# Mutations in a nanobody designed against a DUF2190 family protein

Target, a DUF2190 family protein from Rhodospirillales: MALTNDRDTVERRAPTIRDFGLAGGAVIHAGALAVLKDGWVRPGFTGTGLVAAGRAESRVDNSGGADGDRRVKVKAGTFRFDSATAPAADAITAADIGKVAYIVDDHTVARTDGAGTRSPAGLIWDVDASGVWVRIG

Starting nanobody (VHH): EVQLVESGGGLVQPGGSLRLSCTASGMTSDDYAMGWYRQAPGNQRELAATIIEGRPPNYADSVKGRFTISRDKNTVYLQMNSLKPEDTAVYYCHLFMLEPGRGWQQYWGQGTQVTVSS

Modelled complex:
């Protein structure tokens, strides 16, 4: 039988913002590129096997804690990060739109996988004077 | 499982044309980019063209104006016109897909040989 009145169809928040346990000892800043490693979120770094989760939505300090003692909200979306500038092969330009951006650190992405040392951050969506827009999460 | 099936390569004279196609199966998301990379002997694999929904296609400078990438659902095409010996390479289909729980994942086809020779 079709609906005869409006319905409060509840939405889950999983599509855009997720809540993750922060790795023990980690401090993550609002705006950081957040990655998952071994089930815990960390600020982005050069390493293999990382899954880019999105942008950290707040500063969270777990420097004195164990894995998961603090939690951080991470938003999936298209966000502006800095391009690597050296070596020149790692610099991202508008010619790289549609390519894979690779994680360098918690605010920097590169054009190459760094001879197999980096993990994908996401899809290069746009490049402009302000930076590299990366679709993450 | 994600699979990419390429076709359309071959031998052609300079100035000729070829059309490559690649069909993806096993898709777990509607959120992806597709493209073509190529690798000549002794060189690293390089982008030829890429296409994502909502953005203009992007081309390497060396092929701009001669190659056209297009997409129909999960099939991507590369129309290659005015072919030159320098275009001789293995052409690989590339899929970069955002997968639930796994983030962005890369997938590659087996490659199809394109040879441009008199």
């Amino acid at each position: 039988m079709a609906l005869t009145n409006d319905r409060d169809t509840v939405e889950r928040r999983a599509p855009t913002i997720r809540d993750f346990g922060l790795a023990g000892g980690a401090v993550i800043h609002a705006g950081a590129l957040a990655v998952l490693k071994d089930g815990w979120v960390r600020p982005g770094f050069t390493g293999t096997g990382l899954v880019a989760a999105g942008r950290a939505e707040s500063r969270v300090d777990n420097s004195g804690g164990a894995d998961g003692d603090r939690r951080v909200k991470v938003k999936a979306g298209t966000f502006r990060f800095d391009s690597a500038t050296a070596p020149a092969a790692d610099a991202i330009t508008a010619a790289d739109i549609g390519k894979v951006a690779y994680i360098v650190d918690d605010h920097t992405v590169a054009r190459t996988d760094g001879a197999g040392t980096r993990s994908p951050a996401g899809l290069i969506w746009d490049v402009d004077a302000s930076g590299v827009w990366v679709r993450i999460g | 499982e994600v699979q990419l099936v390429e076709s359309g390569g071959g031998l052609v004279q300079p100035g000729g044309s070829l059309r490559l196609s690649c069909t993806a199966s096993g898709m777990t998301s509607d959120d992806y980019a597709m493209g073509w990379y190529r690798q000549a002997p002794g060189n690293q694999r390089e982008l030829a063209a890429t296409i994502i929904e909502g953005r203009p296609p992007n081309y390497a400078d060396s092929v701009k104006g001669r190659f056209t990438i297009s997409r129909d659902k999960n099939t991507v095409y590369l129309q290659m016109n005015s072919l030159k010996p320098e275009d001789t390479a293995v052409y690989y289909c590339h899929l970069f897909m955002l997968e639930p729980g796994r983030g962005w994942q890369q997938y590659w086809g087996q490659g199809t040989q394109v040879t441009v020779s008199s």

The site comprises target residues Ala94, Ala95, Ile97 through Val100 and Tyr102, together with Pro120, Gly122, Leu123, Trp125, Asp126, Arg135 and Gly137. Most lie in strands, with the alanines in a helix and Ile97, Pro120 and Gly137 in loops. Numbering is sequential along each chain and follows no antibody scheme.

All structures and binding effects here are predicted by computation, not measured in a laboratory. Each mutant is built from and compared with the reference, the best design so far.

## Histidine 94 to leucine

Binder His94, in CDR3, only grazes target Val100. With leucine here, the mutant ranks far lower than the starting design. No reliable binding pose emerges, and the faint original contact does not explain so large a loss.

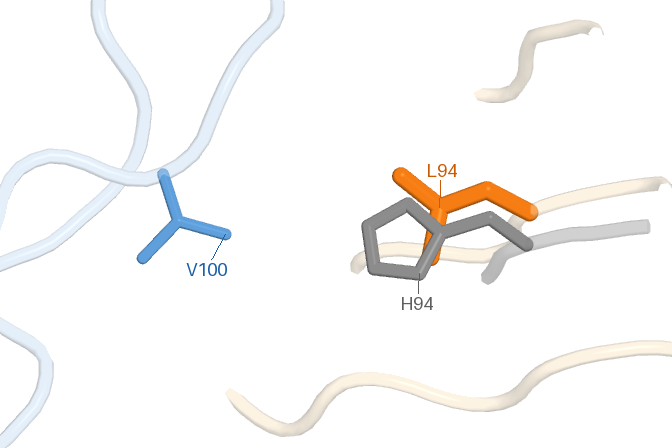
Histidine 94 to leucine beside target Val100, with the old side chain in gray, the new one in orange and the target in blue. Each close-up shows one of several predicted models, with close polar atoms joined by dashes; the description keeps to bonds found in a majority of the models.

## Alanine 33 to valine and glycine 101 to aspartate

Binder Ala33, in CDR1, rests against target Leu123, while Gly101, in CDR3, has no persistent target contact. Computed binding goes up, and this mutant becomes the reference. Val33 still meets Leu123, and Asp101 finds no steady partner. Valine may fill the space beside the leucine better, but neither mutation is tested alone.

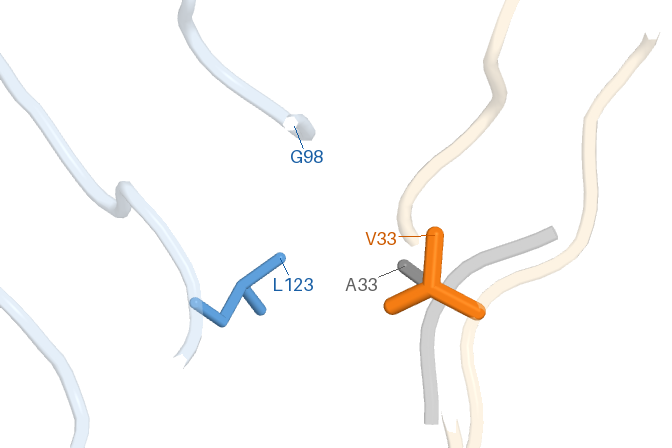
Alanine 33 to valine, with target Gly98 and Leu123.

## Asparagine 58 to histidine

In CDR2, Asn58 hydrogen-bonds to the backbone of target Ala95 and Ile97. Histidine is predicted to diminish binding. It bonds to the backbone of target Ala94 and Ala95 and leans on Ala95, giving up Ile97. Binder Ile52 also loses target Leu123, and binder Arg55 loses its salt bridge to target Asp126. The new contacts apparently do not make up for these losses.

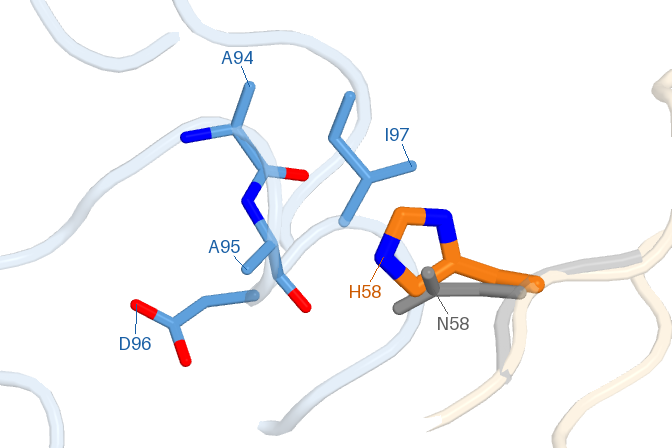
Asparagine 58 to histidine, with target Ala94 through Ile97.

## Phenylalanine 96 to histidine and leucine 98 to glutamate

In CDR3, Phe96 lies against target Val100, Pro120, Gly122 and Leu123, and Leu98 touches target Gly137. Together the mutations are expected to reduce affinity greatly, and the mutant cannot be placed with confidence. Histidine may suit the nonpolar patch poorly, and glutamate may be repelled by the target's C terminus at Gly137, but their effects are not separated.

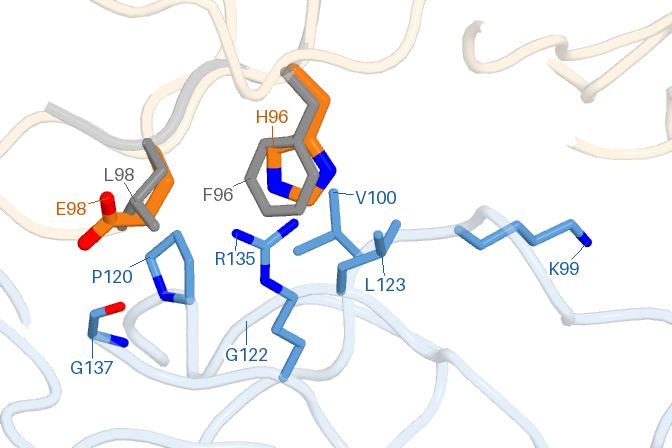
Phenylalanine 96 to histidine and leucine 98 to glutamate, overlaid on the reference pose near target Val100, Leu123 and Gly137.

## Arginine 55 to valine and phenylalanine 96 to histidine

Arg55, in CDR2, lies along target Trp125 and pairs with Asp126, while binder Phe96 covers the patch around target Val100. This mutant ranks far lower, with no dependable pose. His96 is shared with the previous mutant and is a plausible cause, although each carries another mutation that could be responsible.

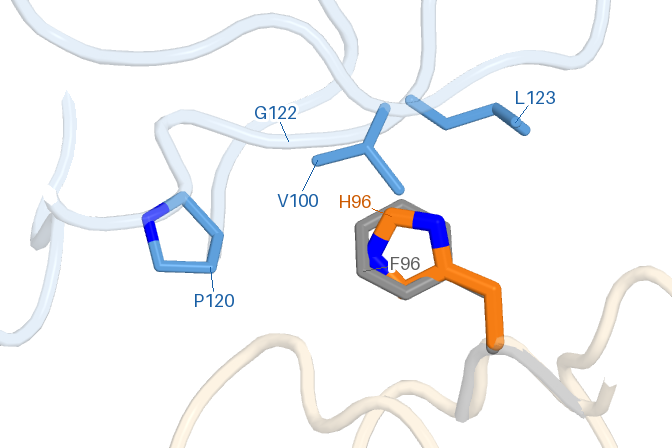
Phenylalanine 96 to histidine, overlaid on the reference pose near target Val100, Pro120, Gly122 and Leu123.

## Asparagine 58 to arginine

The reference still has Asn58, bonded to the backbone of target Ala95 and Ile97. Arginine is predicted to boost binding and is carried forward. It bonds to the backbone of target Ala94 and lies against Ile97, although binder Ile52 loses target Gly98 and binder Arg55 loses its salt bridge. The long side chain may do better than histidine because it reaches Ala94 while staying in touch with Ile97.

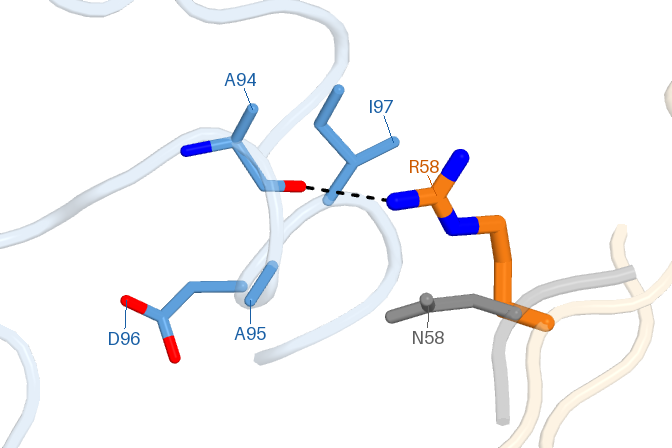
Asparagine 58 to arginine, with target Ala94 through Ile97.

## Phenylalanine 96 to asparagine

An amide replaces the binder ring that covers target Val100, Pro120, Gly122 and Leu123. Computed binding goes down. The nanobody shifts, and Asn96 hydrogen-bonds to the backbone of target Gly98 and Lys99. Binder Tyr37 and His94 replace Leu47 against Lys99, binder Gln106 gains a bond to the Val100 backbone, and binder Thr50 leaves Gly98. These gains seem insufficient to offset the lost packing.

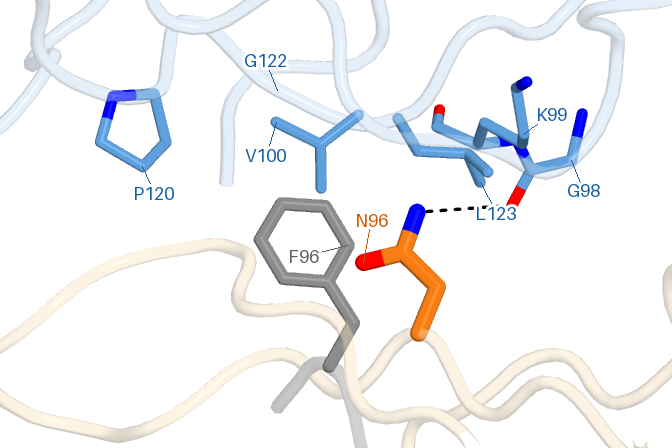
Phenylalanine 96 to asparagine, with target Gly98, Lys99, Val100 and Leu123.

## Glutamine 106 to arginine

Gln106, in CDR3, touches target Val100 and hydrogen-bonds to Tyr102. Arginine is expected to hurt badly. It keeps those interactions and adds target Pro120, so the contacts do not explain the result. One possibility is the cost of partly burying a charge against nonpolar residues.

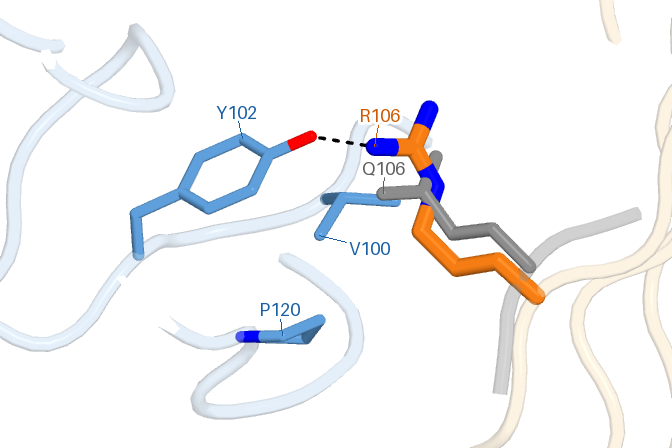
Glutamine 106 to arginine, with target Val100, Tyr102 and Pro120.

## Glycine 103 to isoleucine and tryptophan 104 to leucine

In CDR3, Gly103 brushes target Val51, while Trp104 rests on target Gly122, Leu123 and Arg135 and bonds to the Arg135 backbone. Computed binding goes down sharply, and no convincing complex is found. Leucine lacks tryptophan's broad ring and side-chain hydrogen-bond donor, and isoleucine restricts a loop more than glycine does. Either change could account for the loss.

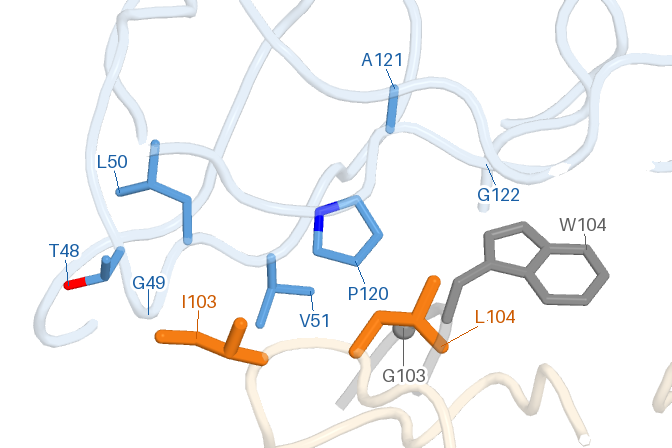
Glycine 103 to isoleucine and tryptophan 104 to leucine, overlaid on the reference pose near target Val51, Pro120 and Gly122.

## Arginine 55 to glutamine

Binder Arg55 now lies against target Trp125 and hydrogen-bonds to its backbone. The glutamine mutant ranks lower. Gln55 scarcely reaches Trp125, and binder Arg58 loses its bond to target Ala94. Because the reference already lacks the Asp126 salt bridge, arginine's value here probably lies in its reach and its fit against the aromatic ring.

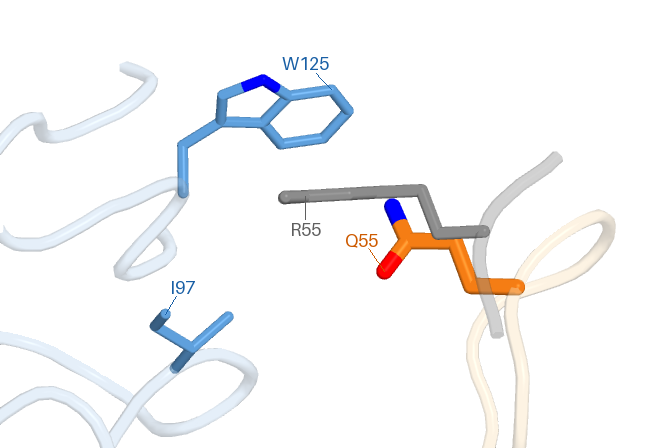
Arginine 55 to glutamine, with target Ile97 and Trp125.

## Aspartate 101 to glutamine and glutamine 106 to methionine

Binder Asp101 makes glancing contact with target Arg18, and binder Gln106 touches target Val100 and bonds to Tyr102. The pair is expected to reduce affinity. Gln101 remains just as peripheral, while Met106 contacts Val100 and Tyr102 without a hydrogen bond. That missing bond is a likely cause, though an effect from position 101 cannot be excluded.

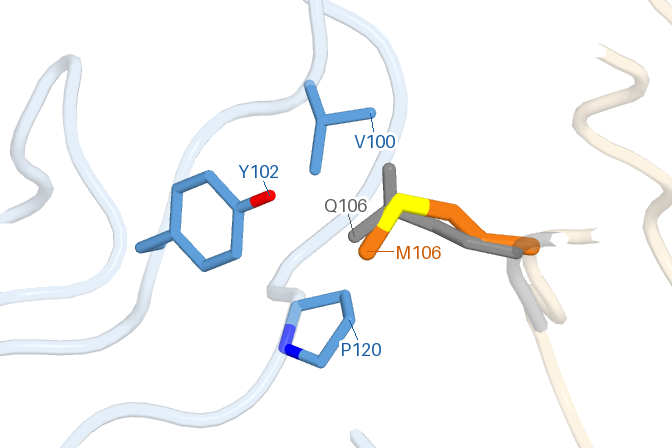
Glutamine 106 to methionine, with target Val100, Tyr102 and Pro120.

## Isoleucine 52 to serine and arginine 55 to valine

In CDR2, Ile52 sits against target Leu123, and Arg55 engages target Trp125 through packing and a backbone hydrogen bond. These mutations are predicted to diminish binding severely. Neither new residue keeps a lasting contact, binder Thr50 leaves target Gly98, and binder Gln106 trades target Val100 for Pro120. The shorter side chains probably leave CDR2 unable to reach its part of the site.

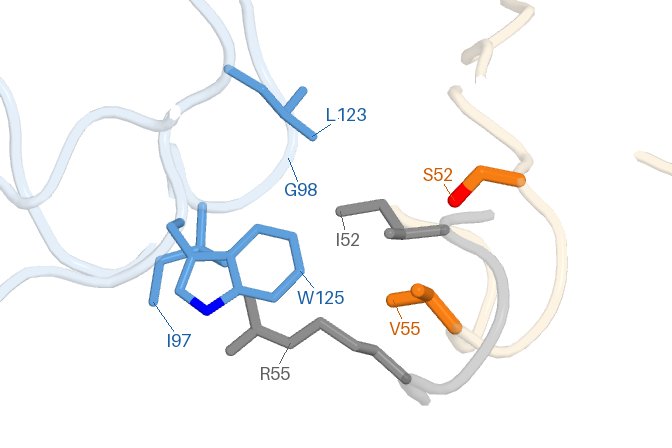
Isoleucine 52 to serine and arginine 55 to valine, with target Gly98, Leu123 and Trp125.

## Phenylalanine 96 to serine

A small hydroxyl side chain replaces the binder ring on target Val100, Pro120, Gly122 and Leu123. The mutant ranks far higher and becomes the reference. The pose shifts, and Ser96 hydrogen-bonds to the backbone of target Gly98. Binder Val33 takes over from Thr50 against Gly98. In the framework, Tyr37 meets target Lys99, while Leu47 moves from Lys99 to target Ala95.

Polarity alone is an unlikely explanation, since asparagine also shifts the pose and bonds to Gly98 yet ranks lower. Serine's smaller size may let the nanobody settle into a fit that larger side chains obstruct.

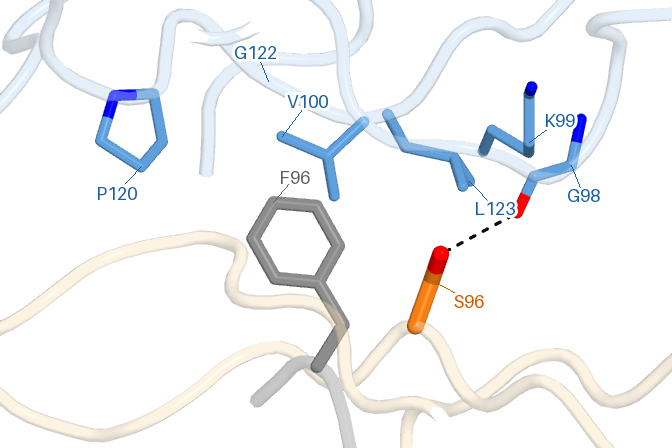
Phenylalanine 96 to serine, with target Gly98, Lys99, Val100 and Leu123.

## Serine 96 to isoleucine

Binder Ser96 bonds to the backbone of target Gly98. With isoleucine, computed binding goes down steeply. Ile96 touches target Val100 and Leu123, as phenylalanine does. Binder Leu47 returns from target Ala95 to Lys99, and binder Val33 and Tyr37 lose their new contacts. This reversal suggests that the arrangement serine permits is worth more than local hydrophobic contact.

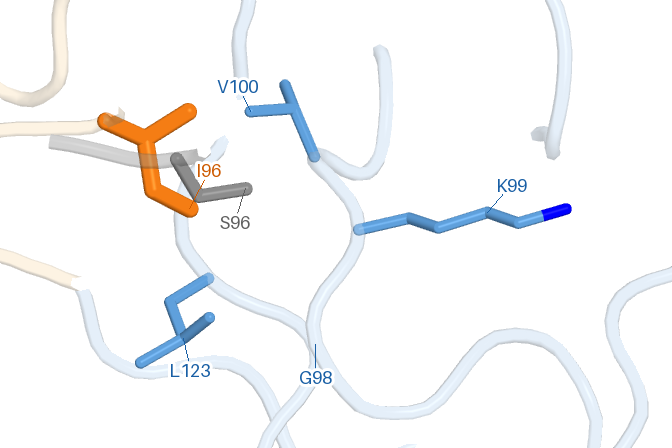
Serine 96 to isoleucine, with target Gly98, Lys99, Val100 and Leu123.

## Aspartate 31 to tyrosine and glutamine 105 to valine

Asp31, in CDR1, forms a salt bridge with target Arg135, while Gln105, in CDR3, only skims target Val100 and Pro120. The combination is expected to hurt greatly and yields no trustworthy pose. Removing the charge that pairs with Arg135 is a plausible cause, but the branched valine could also disturb CDR3.

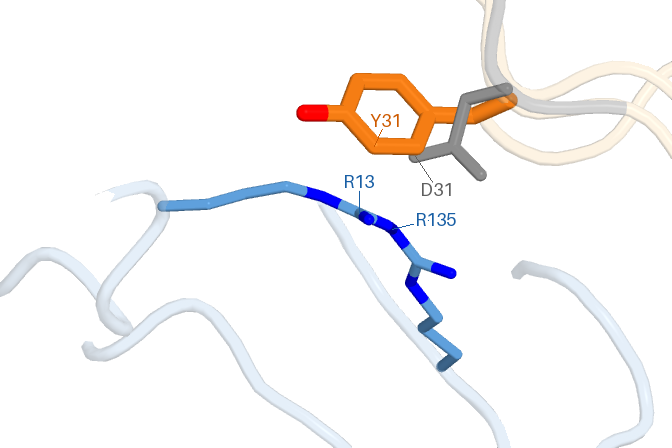
Aspartate 31 to tyrosine, overlaid on the reference pose near target Arg13 and Arg135.

## Tryptophan 104 to phenylalanine

Binder Trp104 covers target Gly122, Leu123 and Arg135 and hydrogen-bonds to the backbone of Arg135 and Gly137. The phenylalanine mutant ranks far lower, and its placement is uncertain. An aromatic ring alone appears insufficient, so tryptophan's size, its ring NH or both probably matter.

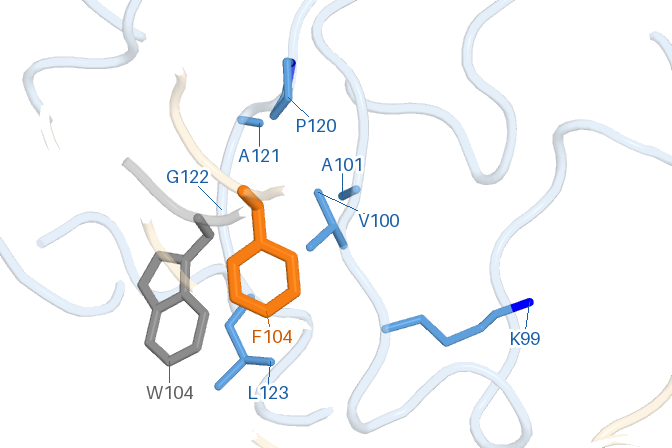
Tryptophan 104 to phenylalanine, overlaid on the reference pose near target Val100, Pro120, Gly122 and Leu123.

## The final design and what the target favors

The best design combines alanine 33 to valine, asparagine 58 to arginine, phenylalanine 96 to serine and glycine 101 to aspartate. It ranks far higher than the starting nanobody, and its interface is predicted with confidence.

Final nanobody: EVQLVESGGGLVQPGGSLRLSCTASGMTSDDYVMGWYRQAPGNQRELAATIIEGRPPRYADSVKGRFTISRDKNTVYLQMNSLKPEDTAVYYCHLSMLEPDRGWQQYWGQGTQVTVSS

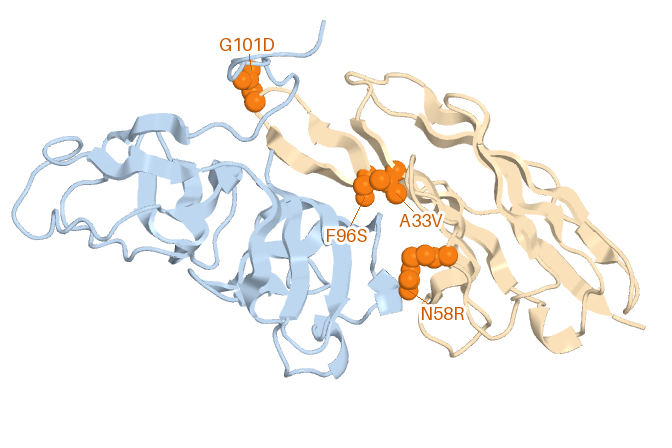
The whole final complex, with the target in pale blue, the binder in pale orange and the side chains that differ from the start as orange spheres.

The predictions favor a binder that combines nonpolar contact around target Val100 and Leu123 with hydrogen bonds to the target backbone. In CDR3, they favor tryptophan at 104, a small polar serine at 96 facing target Gly98, and a neutral, hydrogen-bonding glutamine at 106 facing target Tyr102. Binder His94 is best retained, and in the final pose it joins framework Tyr37 and Trp108 against target Lys99.

In CDR2, they favor long arginine side chains at 55, for target Trp125, and at 58, for target Ala94 and Ile97. Hydrophobic Val33 and Ile52 on the binder, and its acidic Asp31 opposite target Arg135, are also supported, though only by paired mutations.

The predictions argue against larger side chains at binder position 96, smaller ones at 55 or 104, leucine at 94, histidine at 58, and arginine or possibly methionine at 106. They also caution against keeping a residue merely because it makes broad contact, since a smaller one may let the whole interface fit better.